# Fitting a Small Binder to an Acidic, Greasy Groove

The surface our binder covers is a patch where helices meet loops. Acidic side chains line much of it, with greasy ones set between them. It belongs to the target, a viral A-type inclusion protein from the bacterium Spirosoma, or possibly one domain of it. The structures and the binding effects I describe are all computed predictions; nobody has measured them.

Target sequence: MRTILLLGLVPSLIACSGKSDADKPLLDEAARYHTEATAVQEQLEPLIDQIDSVRTLLVKKTSPAAKRTTQSLDSLKTAFEEWEENLVEVPGMKHEHHEHGTGEHHHHHANNNDTKDLPAIQMRDLQREFLTNIKQISVQTRQALDRAKNVQ

The binder is a minibinder of 84 residues, and this is where it begins.

Starting design: NDEEEAVDEFEEFLEELEDEDLSFDEKLDQVEETIKEMFAGLSPKKRNAILQIHLRMRGRFKNFRQFMKILLILIKIEIKKEQQ

Predicted complex (target, then binder):
């Protein structure tokens, strides 16, 4: 007579599942924010490139308005460069290679150290913040360049 | 206000810590302890939410500079959330 006590191996039926499909809507949202942010970045790049030449004209002027406008343009160029340095990829997006052709600047949008494993909700919130920030830089840069045209 | 001051102090702390001659893990340990101290005046729910942001990010980056910049962004987002 074998009395095997079947220990309630009510085995934890928790399957170790991999990544959840619940993340997909959040990562899709993050990808939309990221795509829009990089579109704004591309439109903003030529304006940022103007800052050095505009600054050269402004420094010849001694008015307080010229000084304030110069400081704003310098801060905006720095903010743009920091935004580019901090930008992170969204998992699952196809990444195009850097551009070739007539405008051969190396754009290092690459975030080094990968954020592939960030929780999807954090990735979405982060990409939304990146979009907000580049839009603010875009508006302020256009306004500062407009002011620069009118400074006496 | 006290929340904005805590975030400003934390940002300054992160910038100083970046320059320290410590291992990445040692820097992360100091970040965890500093969150507990600098945000102690927040509600327990909000303080824990901030701590969880750090813990979820730990081990996800190879570069402390990017880690600290992203962490700071996420903390600022959390601080701005209104309590419901």

Three parts of the binder matter here: helix 3, helix 4, and the loop between them. From helix 3, Arg56 lies against the target's Pro119. In the loop, Arg60 pairs with the target's Asp117, and Phe61 rests on Thr115 and Leu118. Along helix 4, Ile70, Ile73 and Ile77 run down a target helix past Leu126, Asp125 and Glu129. Each candidate below is compared with the reference, meaning the best design so far.

## R60H

Arg60 sits in the binder's loop. It forms a salt bridge with the target's Asp117 and hydrogen-bonds to that residue's backbone. This mutation swaps it for histidine.

Effect on predicted affinity: none expected. The reference stays as it was.

His60 still hydrogen-bonds to Asp117 and also touches Asp114. Nearby, the binder's Arg65 loses its salt bridge with the target's Glu85. My inference is that histidine keeps enough polar contact with Asp117 to stand in for arginine.

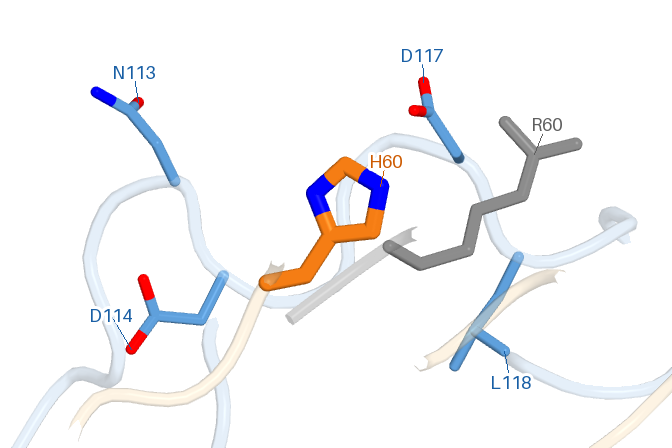
R60H in close-up, with the old side chain in gray, the new one in orange, and the target's Asn113, Asp114, Asp117 and Leu118 in blue. The close-ups each come from a single predicted structure, whose polar contacts are dashed; the text goes by what most predictions agree on, which may be fewer bonds.

## K62E

Two residues along the loop, Lys62 uses its backbone, not its side chain, to hydrogen-bond to the target's Asn113. The mutation puts glutamate there.

Benchmarked against the reference, the K62E candidate ranks lower for predicted binding, so it is set aside.

Glu62 keeps no steady contact with the target. A negative charge probably sits poorly beside a target loop that carries Asp114 and Asp117.

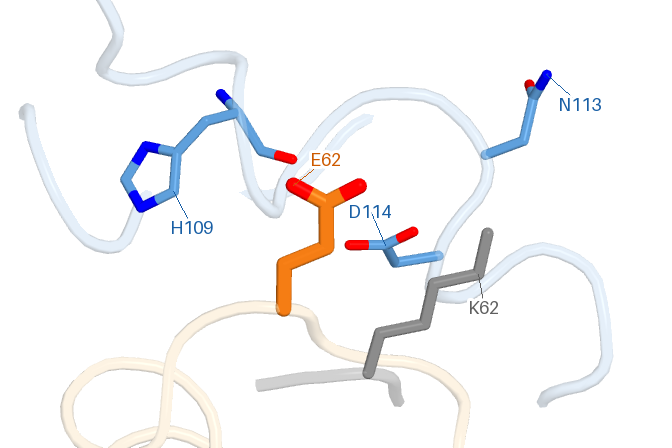
K62E in close-up, with the target's His109, Asn113 and Asp114.

## I70V, L74W and I77G

Now three mutations at once, all on helix 4. Ile70 rests on the target's Leu126, Leu74 only brushes Gln122 and Leu126, and Ile77 lies against Asp125 and Glu129.

Basically, the trio pushes predicted binding downward, and by a lot. The reference is unchanged.

The model can't settle on a placement for this candidate, so there are no new contacts to read. Glycine removes a whole side chain and tryptophan adds a bulky one, and either could plausibly hurt. The trio doesn't tell us which does.

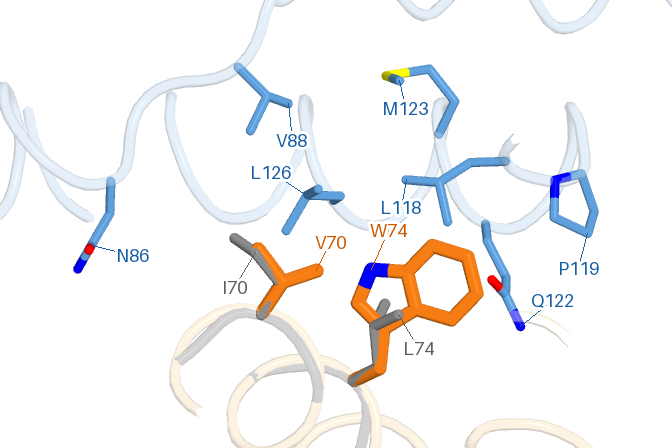
L74W and I70V, laid onto the earlier design's pose, with target residues including Asn86, Val88, Leu118, Gln122 and Leu126.

## I77N

Here position 77 is tested by itself. Ile77 lies against the target's Asp125 and Glu129, and asparagine takes its place.

With I77N, predicted binding deteriorates sharply versus the reference, which stays in place.

Again the model finds no placement it trusts. The likely reason is that asparagine is polar and gives up the greasy bulk isoleucine offers at this end of the helix.

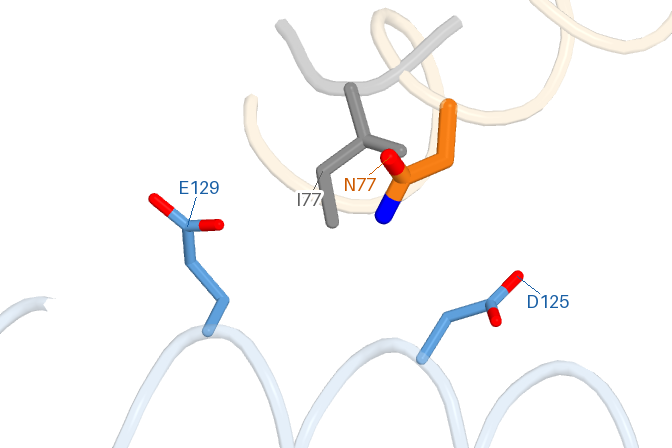
I77N in close-up, with the target's Asp125 and Glu129.

## K69N

Lys69, also on helix 4, rests against the target's Asn86. The mutation is to asparagine, which is shorter and uncharged.

Against the reference, K69N is predicted to leave the binder a better binder. It is carried forward, and the reference now contains it.

Asn69 still touches Asn86 and now hydrogen-bonds to it as well. Arg60 picks up a salt bridge with Asp114, Ile70 reaches Asn86, and Arg65 loses its salt bridge with Glu85. I infer that the two amide side chains suit each other.

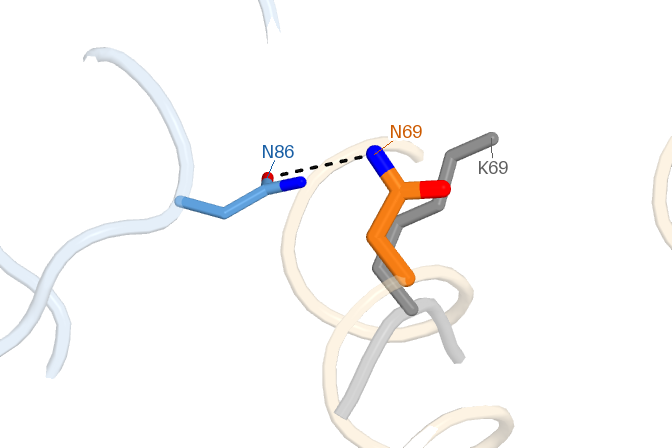
K69N in close-up, with the target's Asn86.

## Q66K

Near the start of helix 4, Gln66 hydrogen-bonds to the backbone of the target's Glu85 and touches Asn113. Lysine replaces it.

We evaluate Q66K, and this candidate is predicted to bind far more strongly than the reference. It becomes the new reference, on top of K69N.

Lys66 forms a salt bridge with Asp114, hydrogen-bonds to the backbone of Leu87, and lies against Asn86. Arg60 gives up its own salt bridge with Asp114 but keeps one with Asp117. A positive charge probably fits this acidic corner better than a neutral amide.

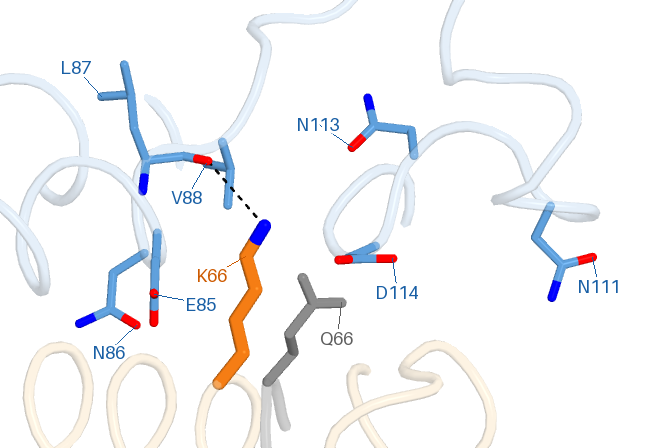
Q66K in close-up, with target residues including Glu85, Asn86, Leu87, Asn113 and Asp114.

## R60V

Back to the loop. In the current reference, Arg60 touches the target's Asp114 and makes a salt bridge with Asp117. This candidate has valine instead.

Effect on predicted affinity: detrimental. The reference holds.

Val60 rests on Thr115, Asp117 and Leu118, and Phe61 and Ile70 both reach Val88. But the salt bridges from Arg65 to Glu82 and from Lys66 to Asp114 disappear, along with Arg60's own. The extra greasy contact apparently doesn't make up for the lost charge pairing.

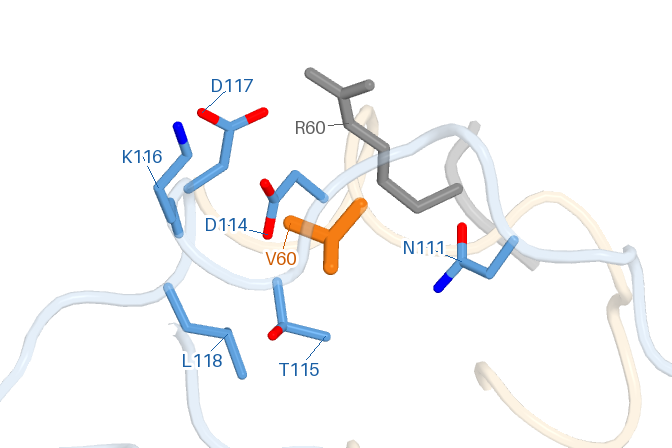
R60V in close-up, with target residues including Asp114, Thr115, Asp117 and Leu118.

## I53L, I70L and I77V

Three gentle swaps, greasy for greasy. Ile53 on helix 3 barely reaches the target's Gln122. Ile70 touches Leu126 and Phe130, and Ile77 touches Asp125.

Benchmarked against the reference, this candidate ranks far lower for predicted binding and is dropped.

Yet the contacts look fine. Leu53 now rests on Gln122, Leu70 keeps both of its partners, and Val77 adds Glu129. Nothing in that list explains the drop, and with three mutations together we can't assign it.

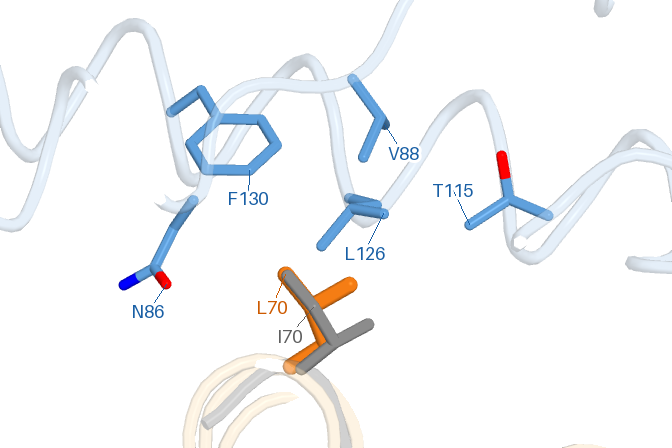
I70L in close-up, with target residues including Asn86, Val88, Leu126 and Phe130.

## M57T

Met57, on helix 3, only grazes the target's Leu118. Threonine is smaller and more polar.

Basically, M57T pushes predicted binding downward by a large margin. The reference stays.

Thr57 grazes Gln122 instead, and the binder's Leu74 loses its contact with Leu118. Losing greasy bulk near Leu118 may be the cause, though such a light contact hardly accounts for so large a drop.

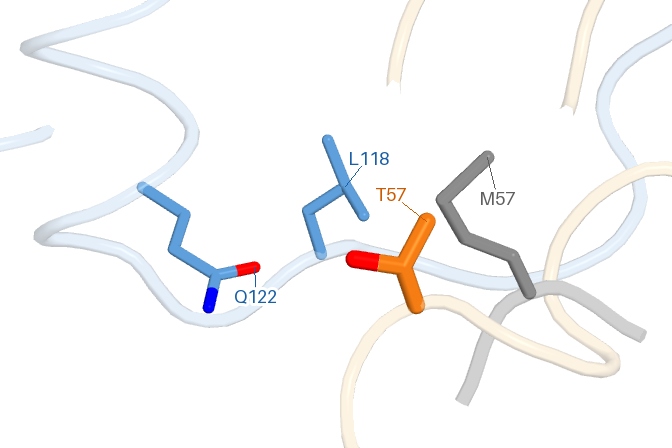
M57T in close-up, with the target's Leu118 and Gln122.

## F61Y

Phe61, in the loop, lies against the target's Asp114 and Thr115. Tyrosine keeps the ring and adds a hydroxyl.

With F61Y, predicted binding deteriorates heavily versus the reference, so the phenylalanine stays.

Tyr61 leaves both partners and just reaches Val88, while Lys66 loses its salt bridge with Asp114. The added polar group is the likely culprit, since the ring itself is retained.

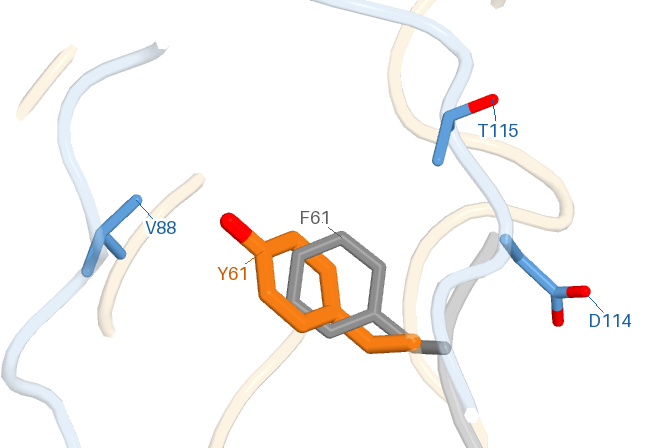
F61Y in close-up, with the target's Val88, Asp114 and Thr115.

## R56A

Arg56, on helix 3, lies along the target's Pro119. Alanine cuts that side chain back to a stub.

Against the reference, R56A is predicted to leave the binder a poorer binder. It isn't kept.

Ala56 has no steady contact with the target. Most likely it is simply too short to reach Pro119.

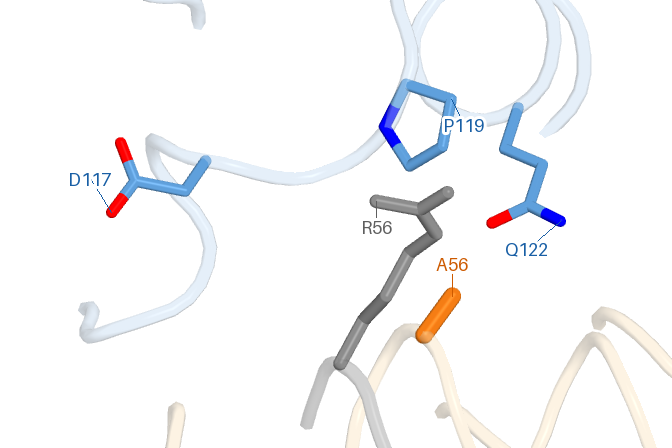
R56A in close-up, with the target's Asp117, Pro119 and Gln122.

## F61V, R65L and I77T

Three changes again. Phe61 touches the target's Asp114 and Thr115, Arg65 has a salt bridge with Glu82, and Ile77 lies against Asp125.

We evaluate the set, and this candidate is predicted to bind far more weakly than the reference, which remains.

No trustworthy placement emerges. The set gives up an aromatic ring, a positive charge and some greasy surface, any of which could matter, and the shares can't be separated.

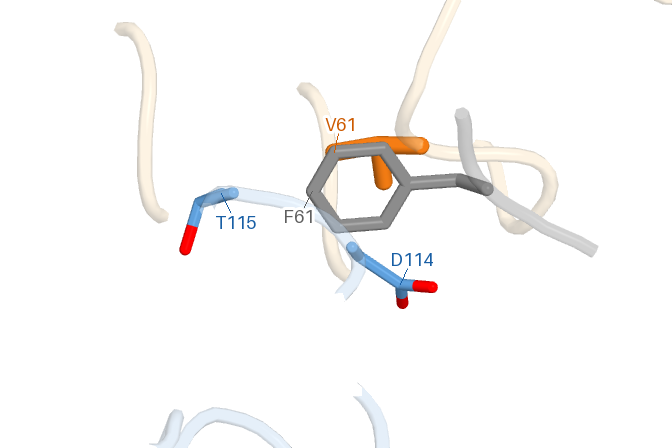
F61V in close-up, with the target's Asp114 and Thr115.

## R65E, L74D and I77V

All three sit on helix 4. Arg65 pairs with the target's Glu82, Leu74 rests on Leu118 and Leu126, and Ile77 touches Asp125.

Effect on predicted affinity: strongly detrimental. The reference is untouched.

The model has no confident placement here either. Two new negative charges facing an acidic surface are a plausible cause, but the mutations came together, so that stays a guess.

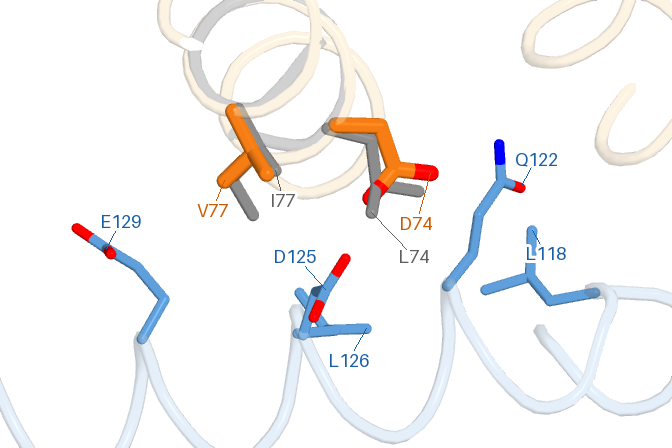
L74D and I77V, laid onto the earlier design's pose, with the target's Leu118, Gln122, Asp125, Leu126 and Glu129.

## R60T

Position 60 once more, with Arg60 touching the target's Asp114 and bridging to Asp117. Threonine is short and neutral.

Benchmarked against the reference, the R60T candidate ranks lower for predicted binding. Arginine stays.

Thr60 touches only Thr115. Lys66 loses its salt bridge with Asp114, and Leu74 its contact with Leu118. As with valine, the missing positive charge is the likely reason.

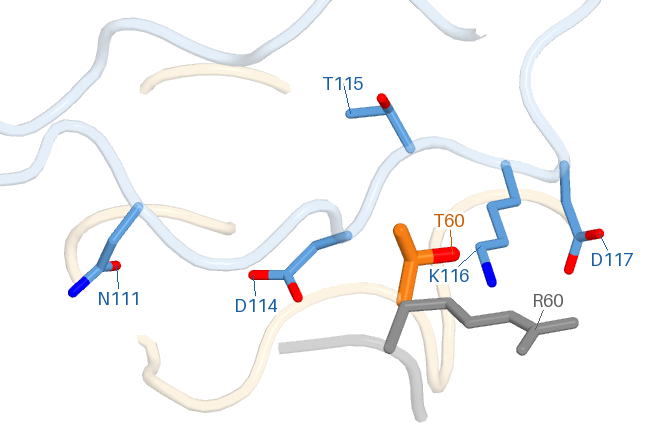
R60T in close-up, with target residues including Asp114, Thr115 and Asp117.

## R60E

Same residue, same two aspartates, but now the charge is reversed to glutamate.

Basically, R60E pushes predicted binding downward, and the reference doesn't move.

Glu60 ends up close to Asp117, and like charges repel, which probably explains the result.

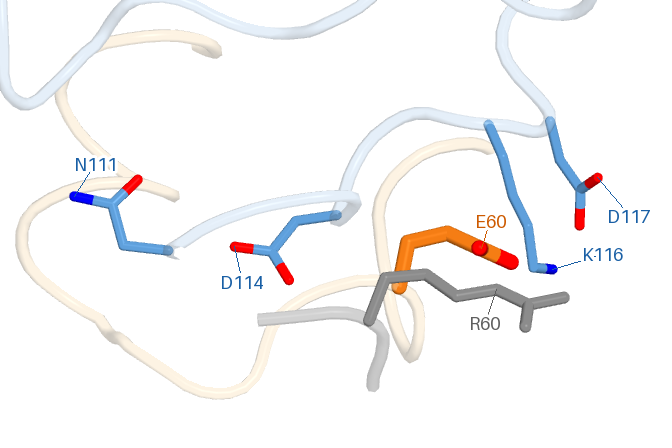
R60E in close-up, with the target's Asn111, Asp114, Lys116 and Asp117.

## R56N, M57T and R60A

This candidate changes three neighbors together. Arg56 lies on the target's Pro119, Met57 grazes Leu118, and Arg60 touches Asp114 and bridges to Asp117.

With this trio, predicted binding improves over the reference, and all three mutations are carried forward.

Asn56 keeps Pro119 and adds Gln122, Thr57 still grazes Leu118, and Ala60 rests on Leu118. Phe61 and Ile70 reach Val88, and Ile77 regains Glu129. Meanwhile Arg65 and Lys66 lose their salt bridges with Glu82 and Asp114. Broader greasy contact may compensate, but no single mutation can claim the gain, and M57T did badly alone.

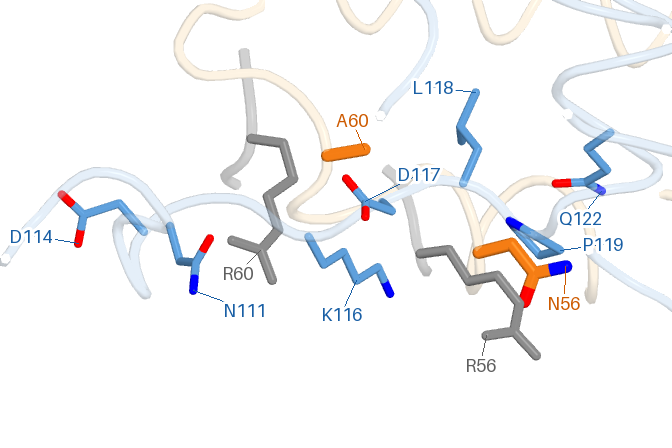
R56N and R60A in close-up, with target residues including Asp114, Asp117, Leu118, Pro119 and Gln122.

## The best design

That last candidate is the overall best, carrying R56N, M57T, R60A, Q66K and K69N. It is predicted to bind far better than the starting design.

Final design: NDEEEAVDEFEEFLEELEDEDLSFDEKLDQVEETIKEMFAGLSPKKRNAILQIHLNTRGAFKNFRKFMNILLILIKIEIKKEQQ

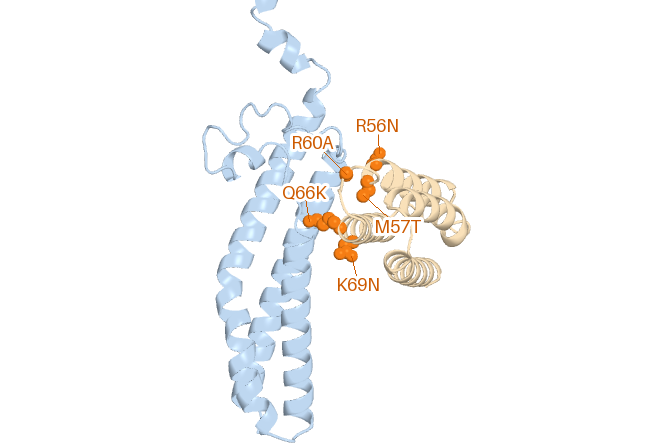
The whole final complex, with the target in pale blue, the binder in pale orange, and the side chains that differ from the start as orange spheres.

## What this target wants

On helix 4, the predictions favor lysine at 66, near Glu85, Asn86 and Leu87, and asparagine at 69, against Asn86. Both gains came from single mutations. The same helix appears to need greasy side chains facing Leu126 and Glu129. Asparagine at 77 failed alone, while changes at 70 and 74 failed only in groups, so the case for keeping Ile70 and Leu74 is weaker.

In the loop, phenylalanine at 61 looks hard to replace: tyrosine failed alone, and valine failed in company. At 62, glutamate is best avoided. Position 60 depends on its surroundings. With Arg56 and Met57 in place, valine, threonine and glutamate all lost ground, yet alanine is part of the best trio.

On helix 3, position 56 seems to want a side chain long enough to touch Pro119, which asparagine manages and alanine doesn't. Threonine at 57 is favored only alongside its two partners, and the contacts don't say why. So the predictions favor greasy contact along helix 4, a positive charge at 66, and no added negative charge in the loop.